Side-chain changes in a nanobody against a toxin-antitoxin protein

The target is a protein from a Bacillota toxin-antitoxin system.

Target sequence: MSQIDTLKQRILMMPKDFTYREAKKLLESMGFQEKNQGKTSGSRVKFYREMDKRVISLHKPHPGDIMKQYSVKLLVDFLKDLGEL

Starting nanobody, numbered sequentially along the chain: QVQLVESGGGMVQPGGSLRLSCAASGFNFSDYVMAWVRRAPGKGPEWVSTIEDDSDIIYYADSVKGRFTISRDNAKNTLYLQMNSLKPEDTALYYCARDQSIYTSGYDISKYYWGQGTQVTVSS

Backbone model:
């Protein structure tokens, strides 16, 4: 089972300790690129994929790296809409 | 109540230009990804362009890239589509559409909230 397959199984369980680093790795494995807006959006980070014109905005956790549950649910819903989960 | 009201359509010769406007009300316009969709006579709907809430990322259908420019004025709750170098195949009913607030639906226009449309006709 690949490291990415493990991440997919993990996020589907809605874990309370899912990290931004894990989310970024998962999205990048699917062809998404991170676009930071610097200080203009604070913690807002966009992930975009040109192939199918999809974008999702996430907020980097502060402090630490653990994502809020609503952000994990949002990401799960997005990835299911894409057919990647 | 959510309302999207398009205007600026009309008849124009090939090579001409038009600017469409969409007045939005009943929701916080600045929070939403917005799009233009068109429906040509006898055809299903076609996604045209998407603009994020902050105008940072913008996408166009290949058929209009380089000719159409989407923009928004969040202070006026208005979405725009500047259409240049118009071709007969651009003839369609053009709809302003609201997508999601946090992520785009891309080509999946079934998730959009649609306006009533404005007619664009490009012919000699």

Every structure and binding outcome here is computed, not measured.

1. The binder's Y107, in CDR3, rests against target K53. Does Y107P hurt or help predicted binding? It helps, and this mutant becomes the running best. Proline keeps the K53 contact, while binder T104 loses a hydrogen bond to the K53 backbone and binder K65 no longer sits near that like charge. A stiffer loop or less repulsion may explain the gain.

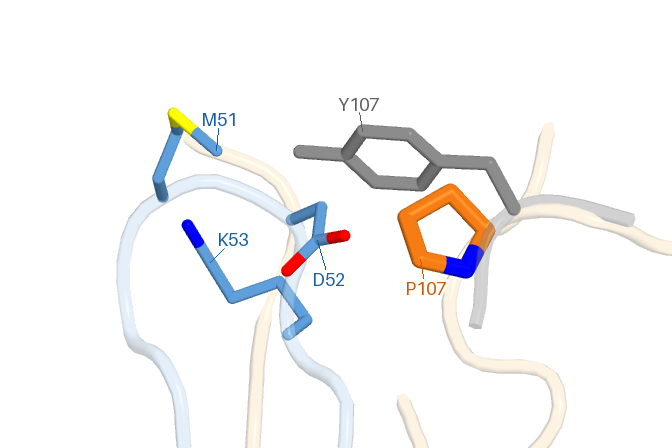
Y107P beside target M51, D52 and K53, with the old side chain gray, the new one orange and target residues blue. Throughout, dashed lines are the polar contacts of just the one model drawn; only those that persist from model to model count as bonds in the text.

2. The binder's T104, in CDR3, lies against target V55 and hydrogen-bonds to its backbone. Would T104Y leave predicted binding any different from the running best? Yes, far weaker, so threonine stays. The mutant cannot be placed reliably on the target, perhaps because a large ring does not fit where the two backbones pair.

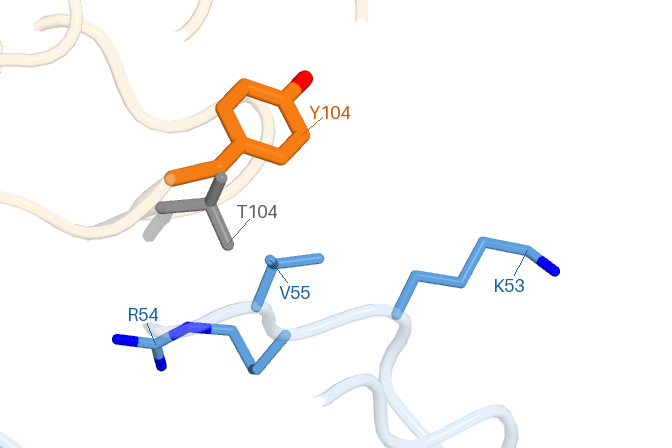
T104Y with target K53, R54 and V55.

3. P107W replaces the binder's new proline, which touches target K53. Is predicted binding stronger or weaker? Much weaker, and proline is kept. No dependable complex emerges. Since both tyrosine and proline fit here, tryptophan may simply be too bulky.

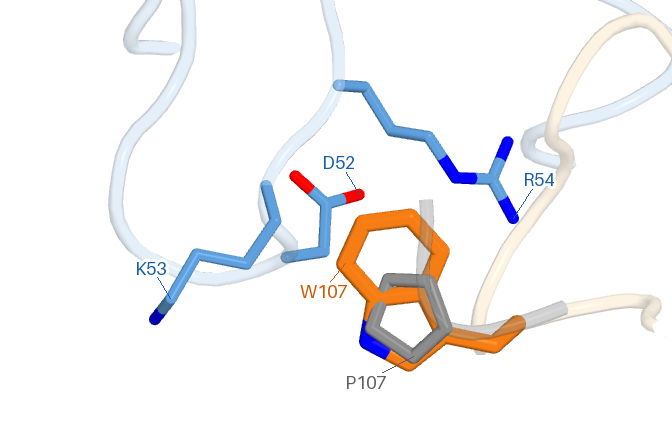
P107W laid onto the earlier design's pose, near target D52, K53 and R54.

4. The binder's Y103, in CDR3, sits against target I56 and F78 and hydrogen-bonds to target D81. Is Y103F expected to hurt or help binding? It hurts, so tyrosine stays. Phenylalanine keeps both nonpolar contacts but cannot bond to D81. The missing hydroxyl is the likely cost, even though binder T104 regains its bond to the backbone of target K53.

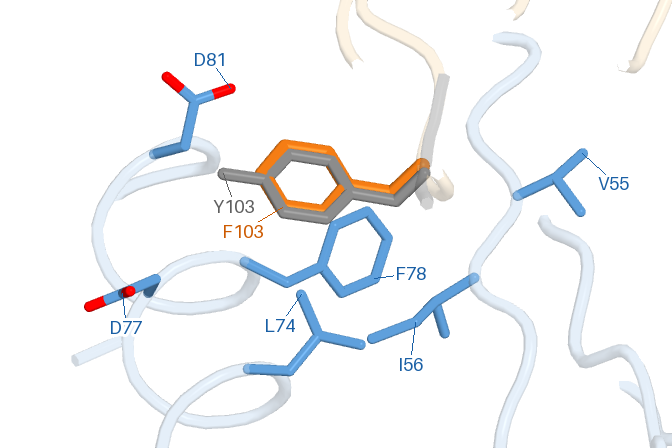
Y103F among target I56, L74, D77, F78 and D81.

5. Y103L removes the binder's ring from target I56 and F78, along with the hydroxyl that reaches D81. Would the mutant bind any differently? Yes, far more weakly in the prediction, and it is dropped. Its position on the target is uncertain. Phenylalanine costs less, which suggests that a broad aromatic face matters here.

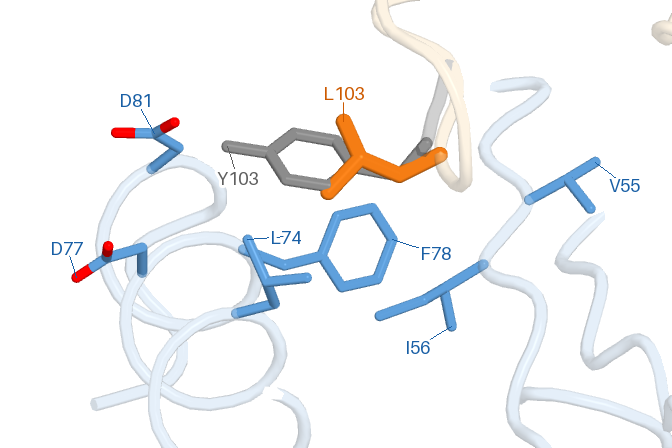
Y103L among target I56, L74, D77, F78 and D81.

6. The binder's G106, in CDR3, only grazes target K53 and R54. Which word fits the predicted binding of G106N, stronger or weaker? Weaker, by a wide margin, so glycine stays. There is no trustworthy complex to inspect, and the faint original contacts do not explain the loss. The loop may need a backbone shape that glycine adopts easily.

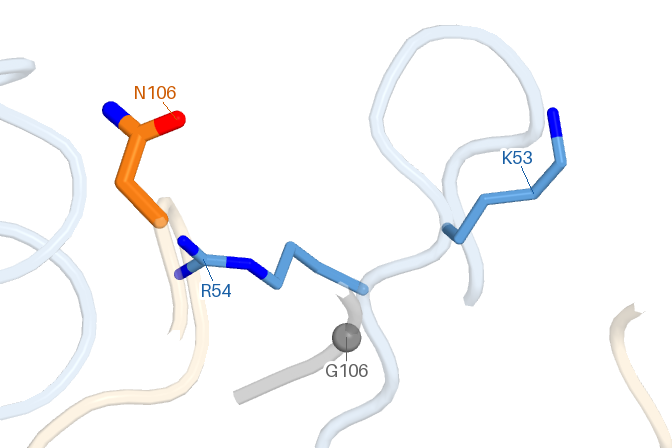
G106N laid onto the earlier design's pose, beside target K53 and R54.

7. The binder's I102, in CDR3, touches L74 on a target helix. Does I102L hurt or help modelled binding? It helps greatly and joins Y107P in the running best. Leucine still touches L74, and a backbone hydrogen bond to target S57, seen in the starting design, returns. Moving the side chain's branch away from the backbone may ease that pairing.

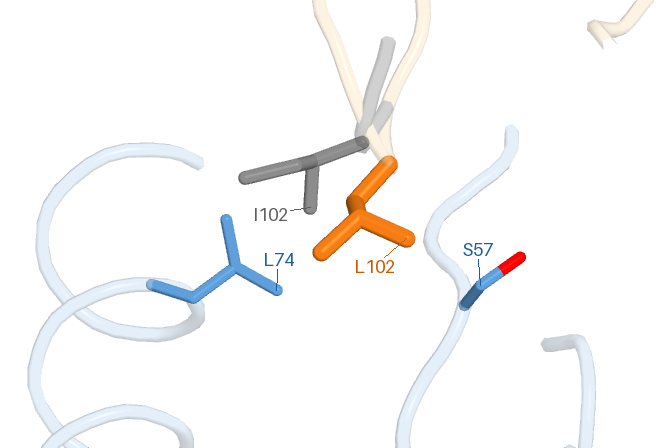
I102L with target S57 and L74.

8. The binder's Y103 now contacts target I56, L74, D77 and F78 and hydrogen-bonds to D81. Would Y103K alter predicted binding? Yes, it becomes far weaker, and tyrosine stays. No convincing bound arrangement is found. Despite the nearby aspartates, a charged, flexible chain is probably a poor cover for this largely nonpolar patch.

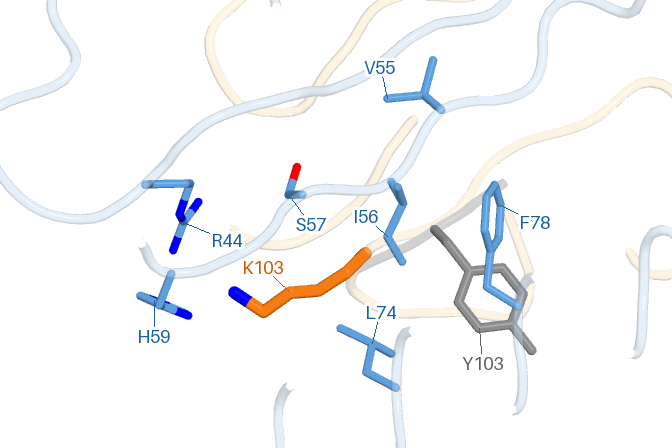
Y103K with target residues including I56, S57, L74 and F78.

9. The binder's E52, in CDR2, lies against target K46 and V55 and forms a salt bridge with K46. Is E52D predicted to bind more strongly or more weakly? Much more strongly, and the change is carried forward. Aspartate keeps the bridge without the packing, binder D53 also pairs with K46, and binder T104 settles against target R54. Binder D56 loses its K46 bridge, and binder I57 and Y59 shed some contact. The shorter acid may arrange the loop better around K46.

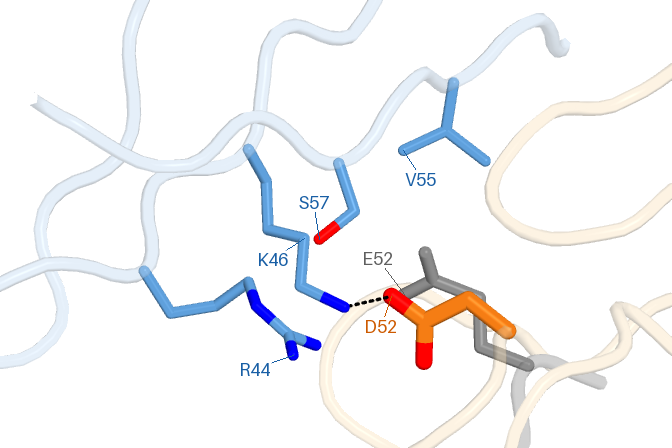
E52D with target R44, K46, V55 and S57.

10. The binder's I57, in CDR2, nestles against target K46, Y48 and V55. Does I57Y hurt or help predicted binding? It hurts badly and is set aside. Tyrosine touches the same residues, but binder D56 trades its salt bridge with target K35 for one with K46, and binder W47 leaves target K53. The larger ring seems to displace its neighbours.

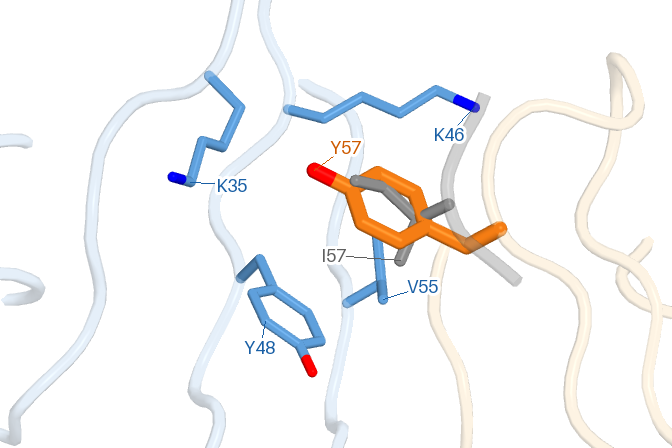
I57Y with target K35, K46, Y48 and V55.

11. The binder's T104 now hydrogen-bonds to both target R54 and V55. Would T104Y, made in this newer running best, shift predicted binding? Yes, sharply downward, so threonine is kept. Again the mutant has no reliable placement. The same result in both backgrounds suggests that the site needs a small side chain able to hydrogen-bond.

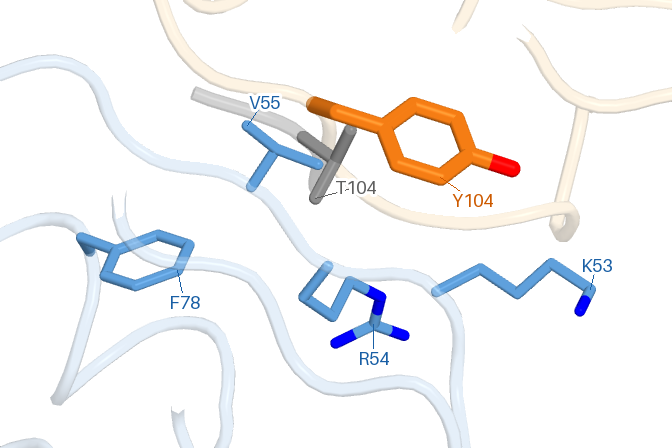
T104Y with target K53, R54, V55 and F78.

12. The binder's S105, in CDR3, hydrogen-bonds through its backbone to target R54. Is the expected binding of S105T stronger or weaker? Far weaker, and serine stays. Threonine retains the bond and adds contact with target D81, so the contacts do not explain the loss. Its extra methyl group might strain the loop.

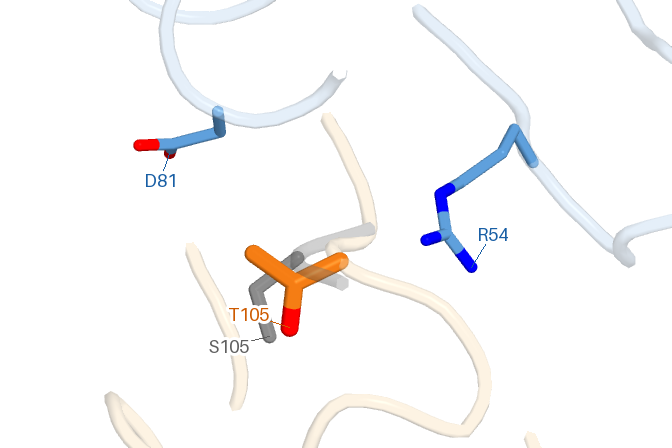
S105T with target R54 and D81.

13. The binder's Y59, in CDR2, leans on target E50 and K53. Does Y59L hurt or help computed binding? It hurts greatly and is not kept. Leucine touches target Y48 and K53 but misses E50, and binder D56 swaps its salt bridge from target K35 to K46. The flat ring may help hold CDR2 in position.

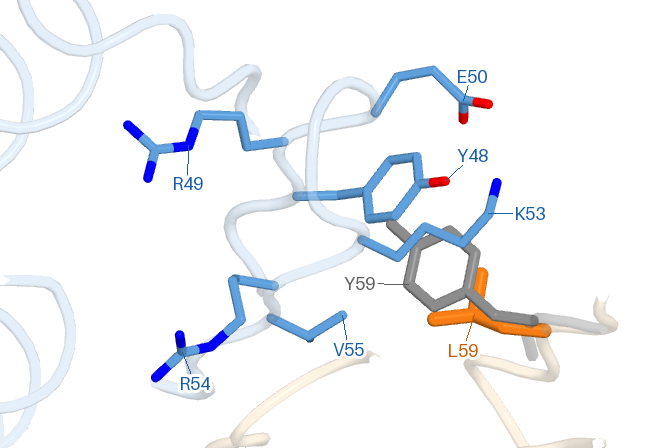
Y59L with target residues including Y48, E50, K53 and V55.

14. The binder's D52 forms a salt bridge with target K46. Would D52F bind any differently from the running best? Yes, it is predicted to bind much more weakly, so aspartate stays. Phenylalanine presses against target K46 and V55, and binder D56 turns from target K35 to pair with K46. The added packing apparently cannot replace the charge.

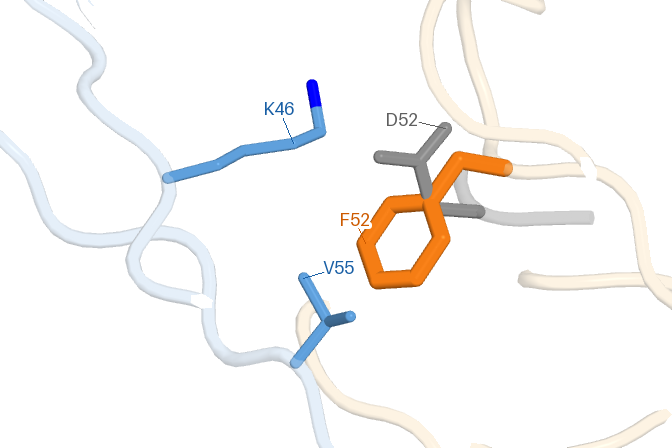
The binder change D52F with target K46 and V55.

15. Y59R puts a positive charge where the binder's ring meets target E50 and K53. Is predicted binding stronger or weaker? Much weaker, and tyrosine remains. Arginine touches only K53 and makes no salt bridge with E50, while binder W47 and D56 lose packing. It probably lacks the shape that supports this part of the interface.

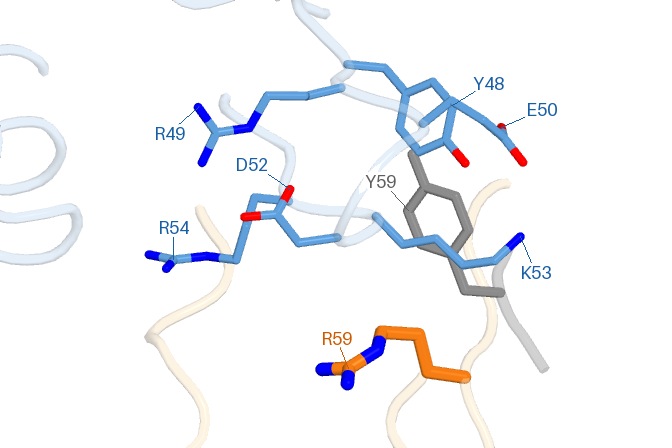
Y59R with target residues including Y48, E50 and K53.

16. Y59E puts a negative charge at the same binder site, beside target E50 and K53. Does it hurt or help predicted binding? It hurts severely and is dropped. Glutamate gains a salt bridge with K53 and a hydrogen bond to target Y48, but sits near the like charge of E50, and binder W47 loses K53. Repulsion may contribute, though the missing ring is what all the mutants at this position share.

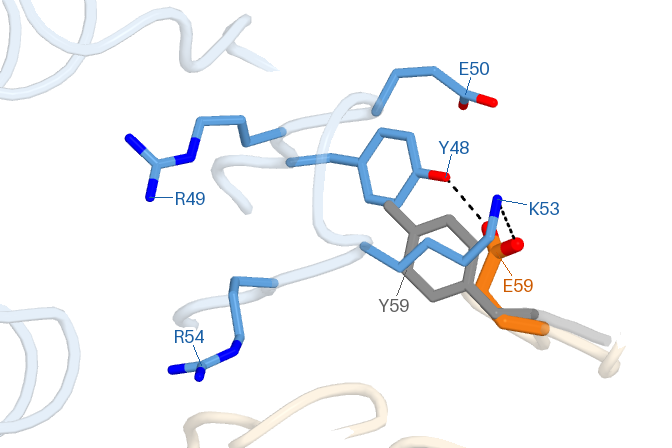
Y59E with target Y48, R49, E50, K53 and R54.

17. The binder's S105 holds target R54 through a backbone hydrogen bond. Would S105E make a difference to modelled binding? Yes, it is far weaker, so serine is kept. Glutamate adds a salt bridge with R54 but comes close to the negative target D81. Repulsion is plausible, yet neutral threonine also fares badly, so limited room may be the common cause.

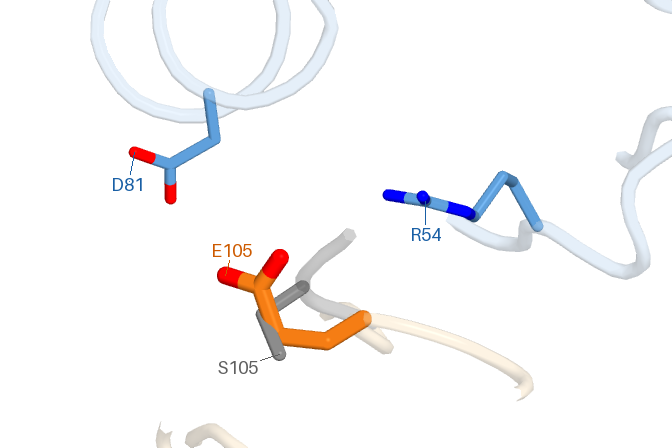
S105E with target R54 and D81.

18. The binder's L102 touches target S57 and L74 and pairs with the S57 backbone. Is the predicted binding of L102Y stronger or weaker? Neither; it is about equal, and the running best keeps leucine. Tyrosine preserves those interactions and also reaches target R44. The site seems to have room for a ring without rewarding it.

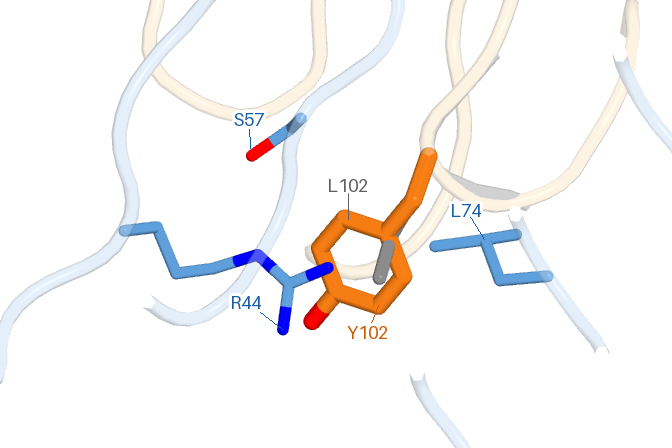
L102Y with target R44, S57 and L74.

19. The binder's Y103 now rests against target I56, L74, D77, F78 and D81. Does Y103W hurt or help predicted binding? It hurts, so tyrosine stays. Tryptophan touches the same residues, and binder D56 loses its packing against target K46. The contacts explain little, though the larger ring may fit less comfortably.

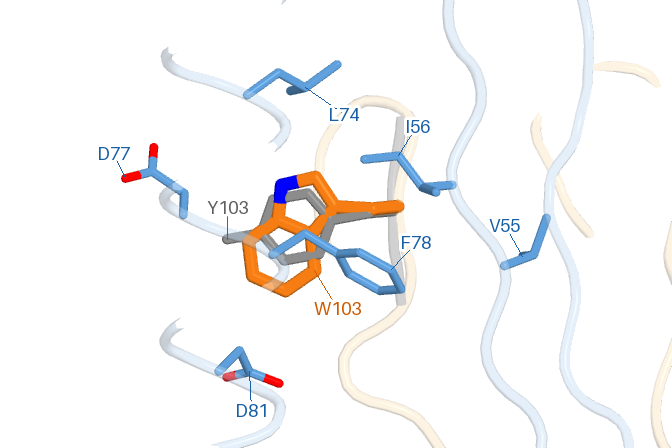
Y103W among target I56, L74, D77, F78 and D81.

The best design overall is Y107P/I102L/E52D, which has a confidently modelled interface and is predicted to bind far better than the start.

Its sequence is: QVQLVESGGGMVQPGGSLRLSCAASGFNFSDYVMAWVRRAPGKGPEWVSTIDDDSDIIYYADSVKGRFTISRDNAKNTLYLQMNSLKPEDTALYYCARDQSLYTSGPDISKYYWGQGTQVTVSS

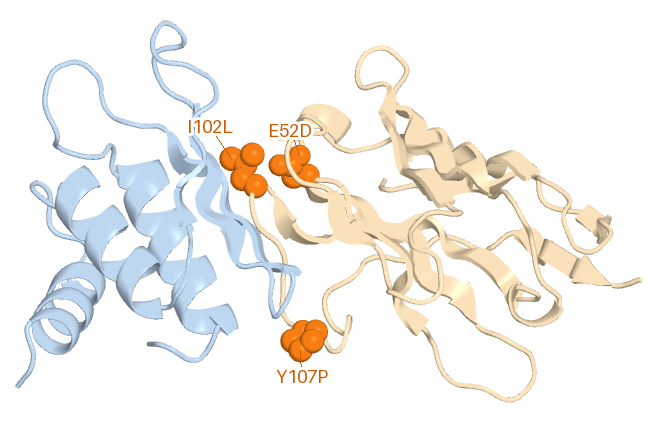
The final complex, with the target pale blue, the binder pale orange and the side chains that differ from the start as orange spheres.

Against this target, the predictions favor an acidic CDR2 facing a basic surface. Binder D52, D53, D54 and D56 together engage target K35, R44 and K46, and at binder position 52 the short aspartate does much better than glutamate or phenylalanine. Beside these acids, the binder does best with isoleucine at 57, against target Y48 and V55, and tyrosine at 59, against target E50 and K53.

In CDR3, the predictions favor backbone pairing with the target strand at V55 and S57. That means leucine or tyrosine at binder position 102 and threonine at 104. Position 103 needs an aromatic ring, preferably tyrosine, over target I56, L74 and F78. Serine at 105, glycine at 106 and proline at 107 are the preferred residues among those tried. The changes to avoid are added bulk at binder positions 57 and 104 to 106, tryptophan at 107, and loss of the ring at 59 or 103. A new salt bridge is no assurance of better predicted binding, especially when it brings an acid close to target E50 or D81.